Q: How does an antibody grip a site where greasy helical side chains lie among arginines and lysine, so that covering one means accommodating the other? The target is an RNA polymerase sigma factor from Pseudomonadota, and the binder is an Fv.

Target: MHQANASAPAEDPSELIARVCRRDLRAFECLYRDYHPRLTRFLTSMIRRPQLVEEVLNDTMLVVWNQPERYNGASKLSTWIFAIAYRKALMALQRQDDPVDDGRAESRASAEAGPEDELGQRQVRKILLKAIGELSPDHRTVVDLTYFHEIGYREIAEIMDCPVDTVKTRMFHARRHLRRRLAGGLADWL

Starting design: VH: EVQLVQSGAEVKKPGSSVKVSCKASGGAFILSRISWVRQAPGQGLEWMGAITIISGITNYAQKFQGRVTITADESTSTAYMELSSLRSEDTAVYYCARQTPFALDLDYWGQGTLVTVSS VL: NFMLTQPHSVSESPGKTVTISCTRSSGDNIDNEVQWYQQRPGSAPTTVIYEGDFRPSGVPDRFSGSIDSSSNSASLTISGLKTEDEADYYCQSVGDSRLIMIFGGGTKLTVL

Folding the sequences together gives this model.
Amino acid sequence: MHQANASAPAEDPSELIARVCRRDLRAFECLYRDYHPRLTRFLTSMIRRPQLVEEVLNDTMLVVWNQPERYNGASKLSTWIFAIAYRKALMALQRQDDPVDDGRAESRASAEAGPEDELGQRQVRKILLKAIGELSPDHRTVVDLTYFHEIGYREIAEIMDCPVDTVKTRMFHARRHLRRRLAGGLADWL
Amino acid sequence: EVQLVQSGAEVKKPGSSVKVSCKASGGAFILSRISWVRQAPGQGLEWMGAITIISGITNYAQKFQGRVTITADESTSTAYMELSSLRSEDTAVYYCARQTPFALDLDYWGQGTLVTVSS
Amino acid sequence: NFMLTQPHSVSESPGKTVTISCTRSSGDNIDNEVQWYQQRPGSAPTTVIYEGDFRPSGVPDRFSGSIDSSSNSASLTISGLKTEDEADYYCQSVGDSRLIMIFGGGTKLTVL
Repeated sequence: MHQANASAPAEDPSELIARVCRRDLRAFECLYRDYHPRLTRFLTSMIRRPQLVEEVLNDTMLVVWNQPERYNGASKLSTWIFAIAYRKALMALQRQDDPVDDGRAESRASAEAGPEDELGQRQVRKILLKAIGELSPDHRTVVDLTYFHEIGYREIAEIMDCPVDTVKTRMFHARRHLRRRLAGGLADWL
Repeated sequence: EVQLVQSGAEVKKPGSSVKVSCKASGGAFILSRISWVRQAPGQGLEWMGAITIISGITNYAQKFQGRVTITADESTSTAYMELSSLRSEDTAVYYCARQTPFALDLDYWGQGTLVTVSS
Repeated sequence: NFMLTQPHSVSESPGKTVTISCTRSSGDNIDNEVQWYQQRPGSAPTTVIYEGDFRPSGVPDRFSGSIDSSSNSASLTISGLKTEDEADYYCQSVGDSRLIMIFGGGTKLTVL
């Protein structure tokens, strides 16, 4: 049990991946710590079962450890790692057995359904997340990457292996769907 | 009624910092992206950066990277913009403005805060 | 990133039609991610067109937006020009990633 300086803030991502190419375990631990919460959030938007999310996350990071030289610097490191995660998630979902939410929803999800005058920012967030969950998988993925991860359209296109115009079209249709679905609720908070 | 109310005008010396506040009311602050846009006297609009409230993620225009810090306090529905190392060319009206995830425009703007930098 | 170029000023008579251009400097084609704002002296801007050609509630239908991919430009058209339309007009788009916003230089509209 080594007391490594792995808890120190991550340095330059380009430097960290180069150190991983040189088999520096401390550099990999920094990347893993940085990406674990980010990948968990992303993969949860695609996969409902927490155990499968963790499995795909670890498979993703194992590729980073075993094949770091595949990162060629043409894209951001985050784009490359998210692309691996996306493809691993798609492979994990190839079967018809969709993940089932096991009922471990946040306390916010269990909040009482009160009168309209009790609607607050937490309830607006809940309504938005439900409406996003109703989108098709491709539209939901683009919305999640854009809104919750602030990933740009070019990077999303690379992650999802599609043209940038496809990303823009999916976002346009998703915004229209959300606008219609939330018209009463969105109008109220305007 | 969505409303953005900014802090009052400030006079600053070169080399100092200014922090402008932007209090939102009448909307779902958590679902907002708050941008800061400035306008020097007689000049056009210049985007400085933004914060997406739900994620806490900030993005800055390259021109201001390293000098601007945008923060938010969800409990008070208030966003802040701090600009450091002020110069005379930073004299401008500073606006906060809101974007929702459902549109690409800034649909509500604060009244503006005049910041004057003079020796 | 790219720049959005607008004419410095335009003028036209009441009742006529004016068109304000917004040209993108990069090789990528301009698209429907263009917004137009009206700003009167002493006031904050207000949206008149978003996402290429949509009007917010309360904006008269004599305001319209269009995109011309061949000239890599967006346009704001105001028909039936009224004296209250005299203002500064800004186009705005988002960077390739949607993470940043870019404003045009602004156009002063004078109604003679």

A: It has to balance shape against charge. All structures and binding effects here are computed predictions, with no laboratory measurement behind them. Binder residues are marked VH or VL, and unmarked residues are the target's. Numbering is sequential along each chain.

Q: Would VH Ala28Val + VH Leu31Ala be a step backward?

A: No, a predicted step forward, and it becomes the working design. VH Val28 adds packing on Leu186 but loses a backbone hydrogen bond to Trp189. VH Ala31 keeps Trp189 while releasing Val124 and Leu128. The pose shifts, bringing VH Ile54 and VH Pro101 onto Leu128. The new seating may help, though neither swap is isolated.

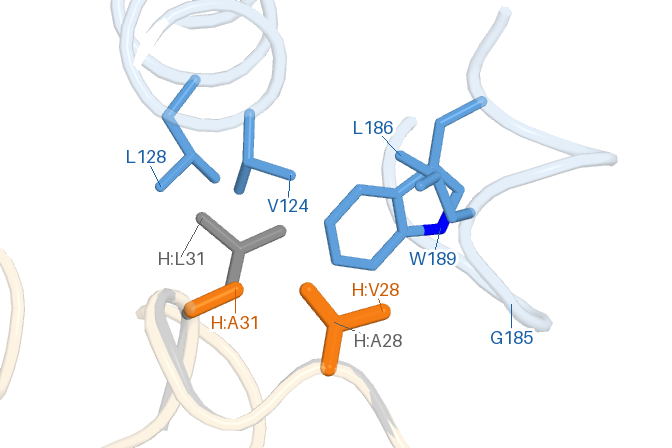
VH Ala28Val + VH Leu31Ala near Val124, Leu128 and Trp189, with old side chains gray, new ones orange and target residues blue. Only one of the repeated predictions is pictured each time, with dashes for its possible hydrogen bonds; a bond that most other predictions lack is treated as absent in the text.

Q: Which direction does binding move with VL Asp28Lys + VL Tyr50Asn + VL Phe54Asp?

A: Sharply downward in the prediction. VL Asp28 pairs with Arg154 and Lys168, while VL Tyr50 and VL Phe54 rest against Arg179 and Arg176, respectively. The variant has no reliable placement, so charge repulsion and lost aromatic packing are only plausible causes.

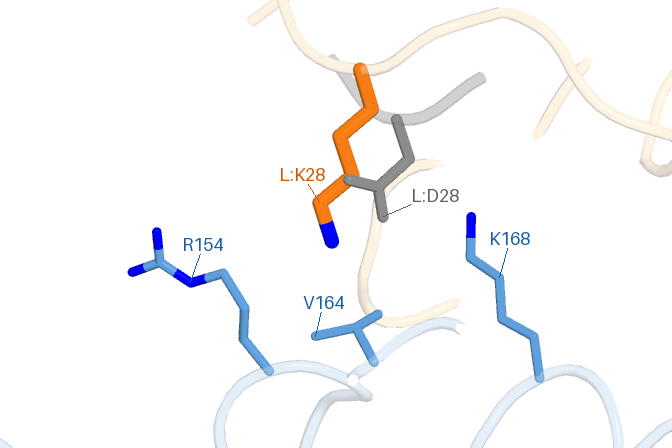
VL Asp28Lys with Arg154, Val164 and Lys168.

Q: For VH Pro101Tyr + VL Glu33Ile, what is the direction of any change?

A: Downward: modelled binding deteriorates greatly. VH Pro101 touches Leu128 and Leu182, and VL Glu33 bonds to Tyr153 and Arg175. The new pose is too uncertain to read, but crowding or the missing carboxylate could be responsible.

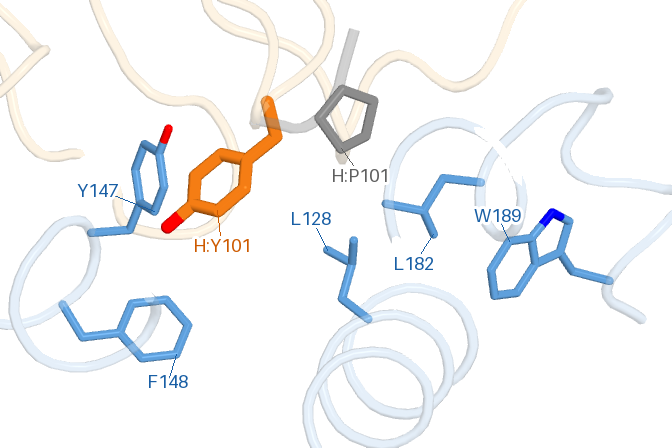
VH Pro101Tyr with Leu128, Tyr147 and Leu182.

Q: Does VL Asn32Asp strengthen or weaken the complex?

A: It is predicted to weaken it. Both side chains merely graze Phe172. Elsewhere, contacts with Arg125, Leu128 and Tyr147 drop away, but nothing local explains why.

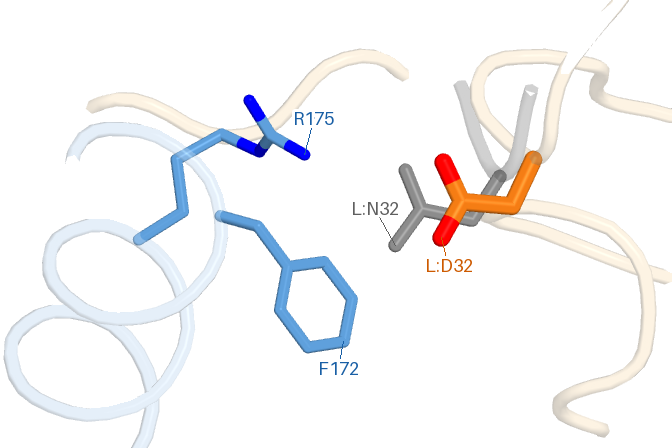
VL Asn32Asp with Phe172 and Arg175.

Q: How does VH Ile54Tyr + VH Leu104Tyr + VL Asn29Asp fare against the working design?

A: Far worse, as computed. VH Tyr54 trades Arg125 and Leu128 for Arg41 and Phe148 as the pose shifts. VH Tyr104 stays on Arg175, and VL Asp29 loses a faint touch on Lys168. Displaced hydrophobic packing may account for the decline.

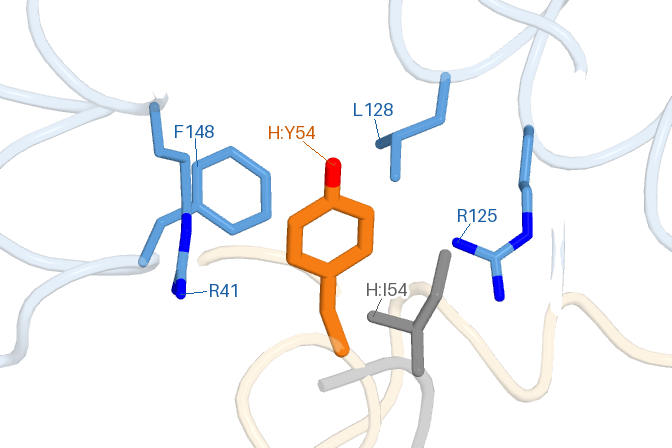
VH Ile54Tyr with Arg41, Arg125, Leu128 and Phe148.

Q: Would VH Ala31Phe + VH Ile57Val count as affinity-maturing?

A: No, it erodes predicted affinity. VH Phe31 leaves Trp189 for Arg125, Leu128 and Tyr147, and the pose moves. The shorter VH Val57 keeps Glu150 but loses Phe148. Either added bulk or reduced reach could be at fault.

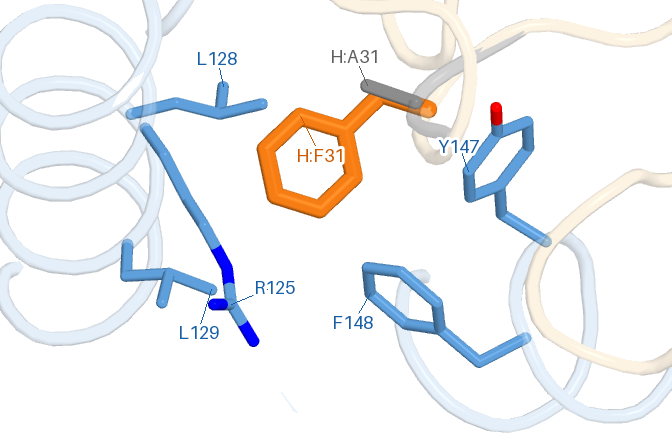
VH Ala31Phe with Arg125, Leu128 and Tyr147.

Q: Would VH Ile54Phe + VL Glu33Gln set the binder back?

A: Yes, modelled binding worsens. VH Phe54 keeps Leu128 and the backbone hydrogen bond with Arg125, exchanging packing on that arginine for Phe148. VL Gln33 still hydrogen-bonds to Tyr153, but its neutral amide loses the Arg175 salt bridge. That may be the cost, though this trial cannot separate the swaps.

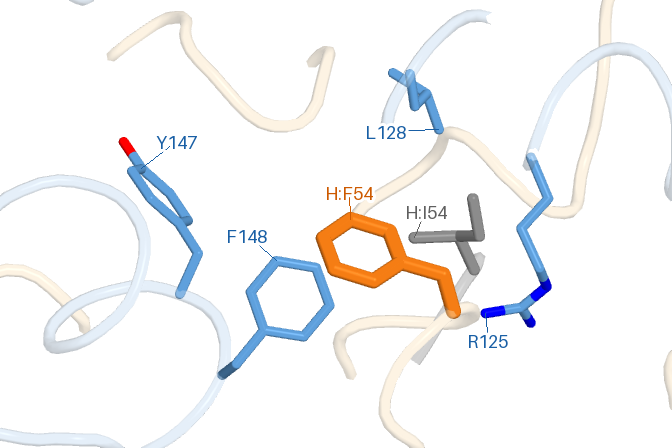
VH Ile54Phe with Arg125, Leu128 and Phe148.

Q: Which way does binding move with VL Arg98Pro?

A: Upward, by prediction, so the swap joins the working design. The arginine hydrogen-bonds to Tyr153 but holds a positive charge near Lys168 and Arg175. Proline gives up that bond, keeps packing against Thr146 and Tyr153, and adds Tyr147. Relief of repulsion probably contributes.

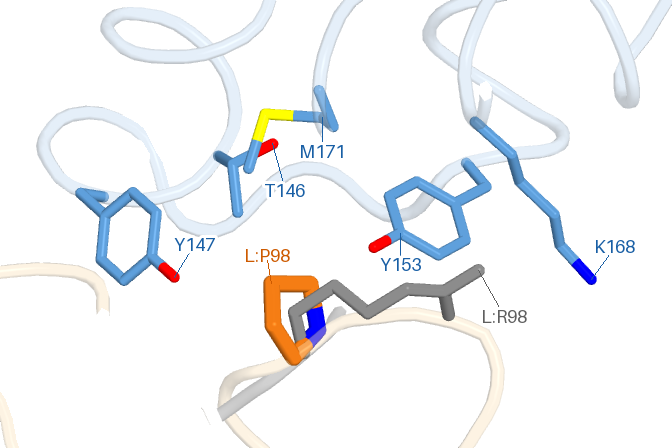
VL Arg98Pro with Thr146, Tyr147, Tyr153 and Lys168.

Q: For VH Val28Ala + VH Ile54Phe + VH Pro101Val, what is the direction of any change?

A: Upward: computed binding improves, and all three are carried forward. VH Ala28 keeps Val124 and Trp189. VH Phe54 again holds Leu128 and gains Phe148, while VH Val101 leaves Leu182 and only brushes Leu128 and Tyr147. Aromatic packing is a possible benefit, but the same phenylalanine appears in an earlier losing pair, so it cannot take the credit alone.

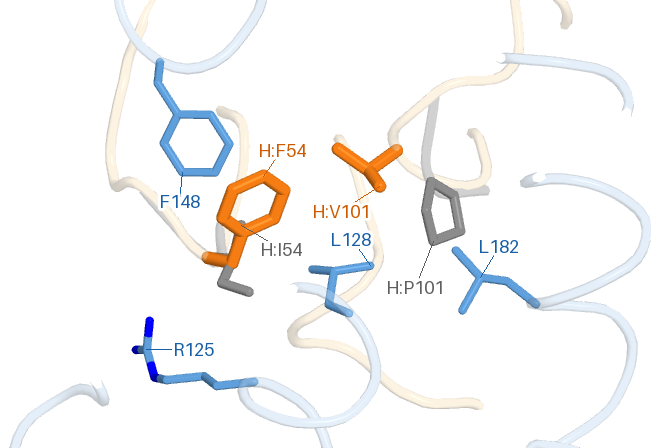
VH Ile54Phe + VH Pro101Val with Leu128, Phe148 and Leu182.

Q: Does VH Asp105Gly + VL Leu99Ile strengthen or weaken the complex?

A: It weakens the modelled complex. Glycine removes the VH Asp105 salt bridge to Arg179, whereas VL Ile99 meets Tyr147 and Glu150 as leucine does. The lost charge pair, or a looser loop, seems the likelier cause.

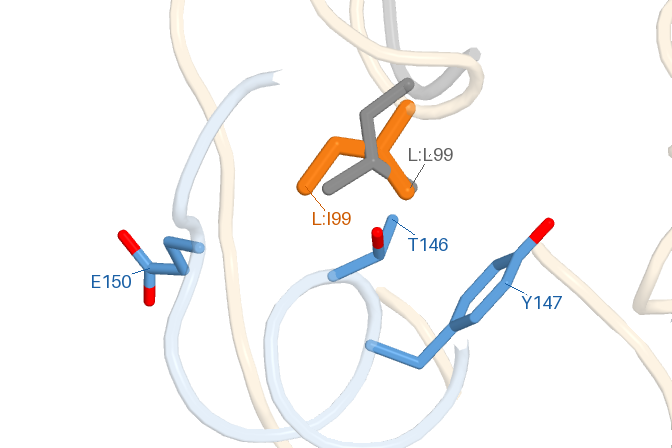
VL Leu99Ile with Thr146, Tyr147 and Glu150.

Q: How does VH Ala31Lys + VH Phe102Leu + VL Glu33Ala compare with the working design?

A: It is predicted to fare far worse. VH Phe102 nestles among Ile132, Val143, Tyr147, Leu178 and Leu182, of which leucine reaches only Tyr147 and Leu178. VL Ala33 loses Tyr153 and Arg175, and VH Lys31 trades Leu128 for Val124. An underfilled pocket and missing polar bonds probably compound each other.

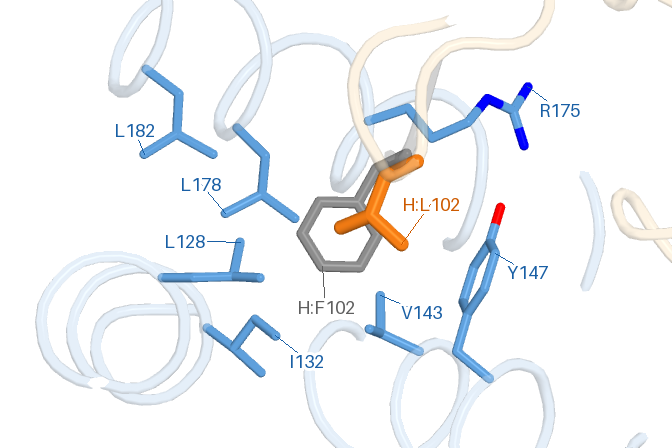
VH Phe102Leu with Ile132, Val143, Tyr147, Leu178 and Leu182.

Q: Would VH Leu104Trp + VL Phe54Trp + VL Asp96Gln mature affinity?

A: No, expected affinity falls. VH Trp104 simply stays on Arg175, and VL Trp54 loses Phe172 and Arg176. VL Asp96 grips the stretch from Gly152 to Arg154, including a salt bridge, while glutamine retains only a backbone hydrogen bond with Tyr153. Either VL loss could explain it.

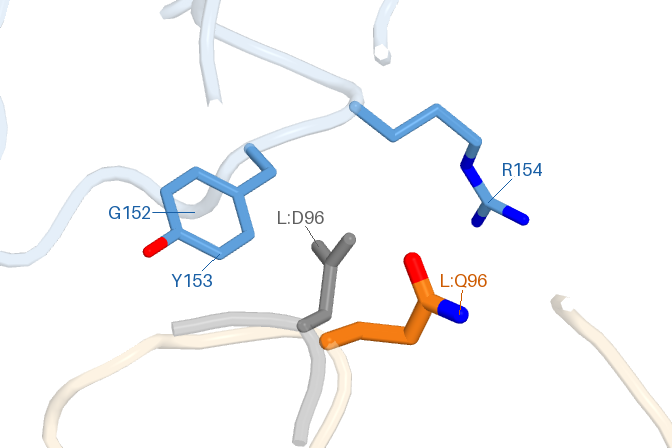
VL Asp96Gln with Gly152, Tyr153 and Arg154.

Q: Would VH Thr100Glu be a step backward?

A: No, the prediction is more like standing still, and the working design keeps threonine. That residue has no steady contact. Glutamate forms a salt bridge with Arg179, but VH Asp105 loses its own, so one acid apparently just replaces another.

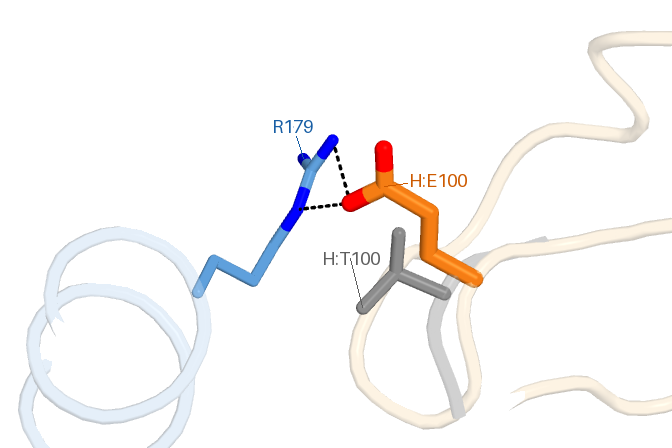
VH Thr100Glu with Arg179.

Q: Which direction does binding move with VL Ser97Trp?

A: Downward, as modelled. Serine lightly touches Thr146, Gly152 and Tyr153. Tryptophan lies against Glu150, Ile151 and Gly152, but VL Asp96 loses packing and VH Asn59 loses its hydrogen bond to Glu150. The large ring seems to gain contact at its neighbors' expense.

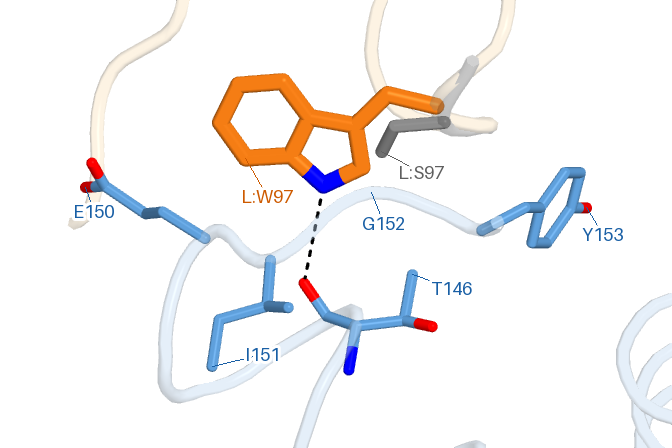
VL Ser97Trp with Glu150, Ile151 and Gly152.

Q: Which design comes out best overall?

A: The one carrying VH Leu31Ala + VH Ile54Phe + VH Pro101Val + VL Arg98Pro. It is predicted to bind far better than the start, with a confidently modelled interface.

Its sequence: VH: EVQLVQSGAEVKKPGSSVKVSCKASGGAFIASRISWVRQAPGQGLEWMGAITIFSGITNYAQKFQGRVTITADESTSTAYMELSSLRSEDTAVYYCARQTVFALDLDYWGQGTLVTVSS VL: NFMLTQPHSVSESPGKTVTISCTRSSGDNIDNEVQWYQQRPGSAPTTVIYEGDFRPSGVPDRFSGSIDSSSNSASLTISGLKTEDEADYYCQSVGDSPLIMIFGGGTKLTVL

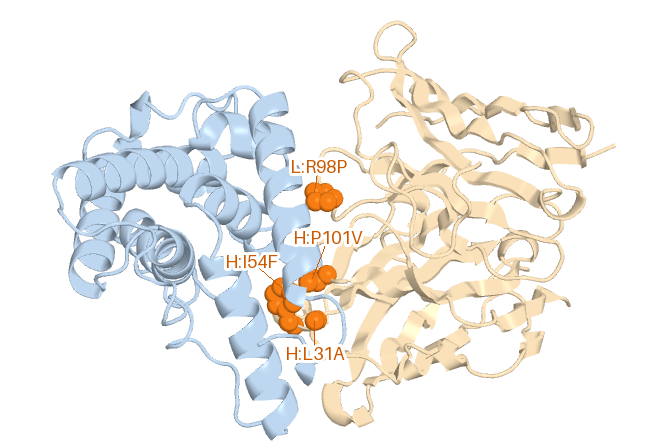
The whole final complex, target pale blue and binder pale orange, with side chains that differ from the start as orange spheres.

Q: What does this target want from a binder?

A: The predictions favor fitted hydrophobic packing from VH: Phe at VH 102 in the pocket around Leu178, Phe at VH 54 against Leu128 and Phe148, and small residues at VH 28 and VH 31 beside Trp189. They favor acids facing the basic residues: VL Asp31 at Lys168, VL Glu33 and VL Glu51 at Arg175, VL Asp96 at Arg154, and VH Asp105 at Arg179. An uncharged proline suits VL 98.

They disfavor positive charge near Lys168 and Arg175, removal of the paired acids, and tryptophan at VL 97. Extra acids bring no automatic gain. Many of these preferences rest on combined swaps, so they are less certain than those tested singly.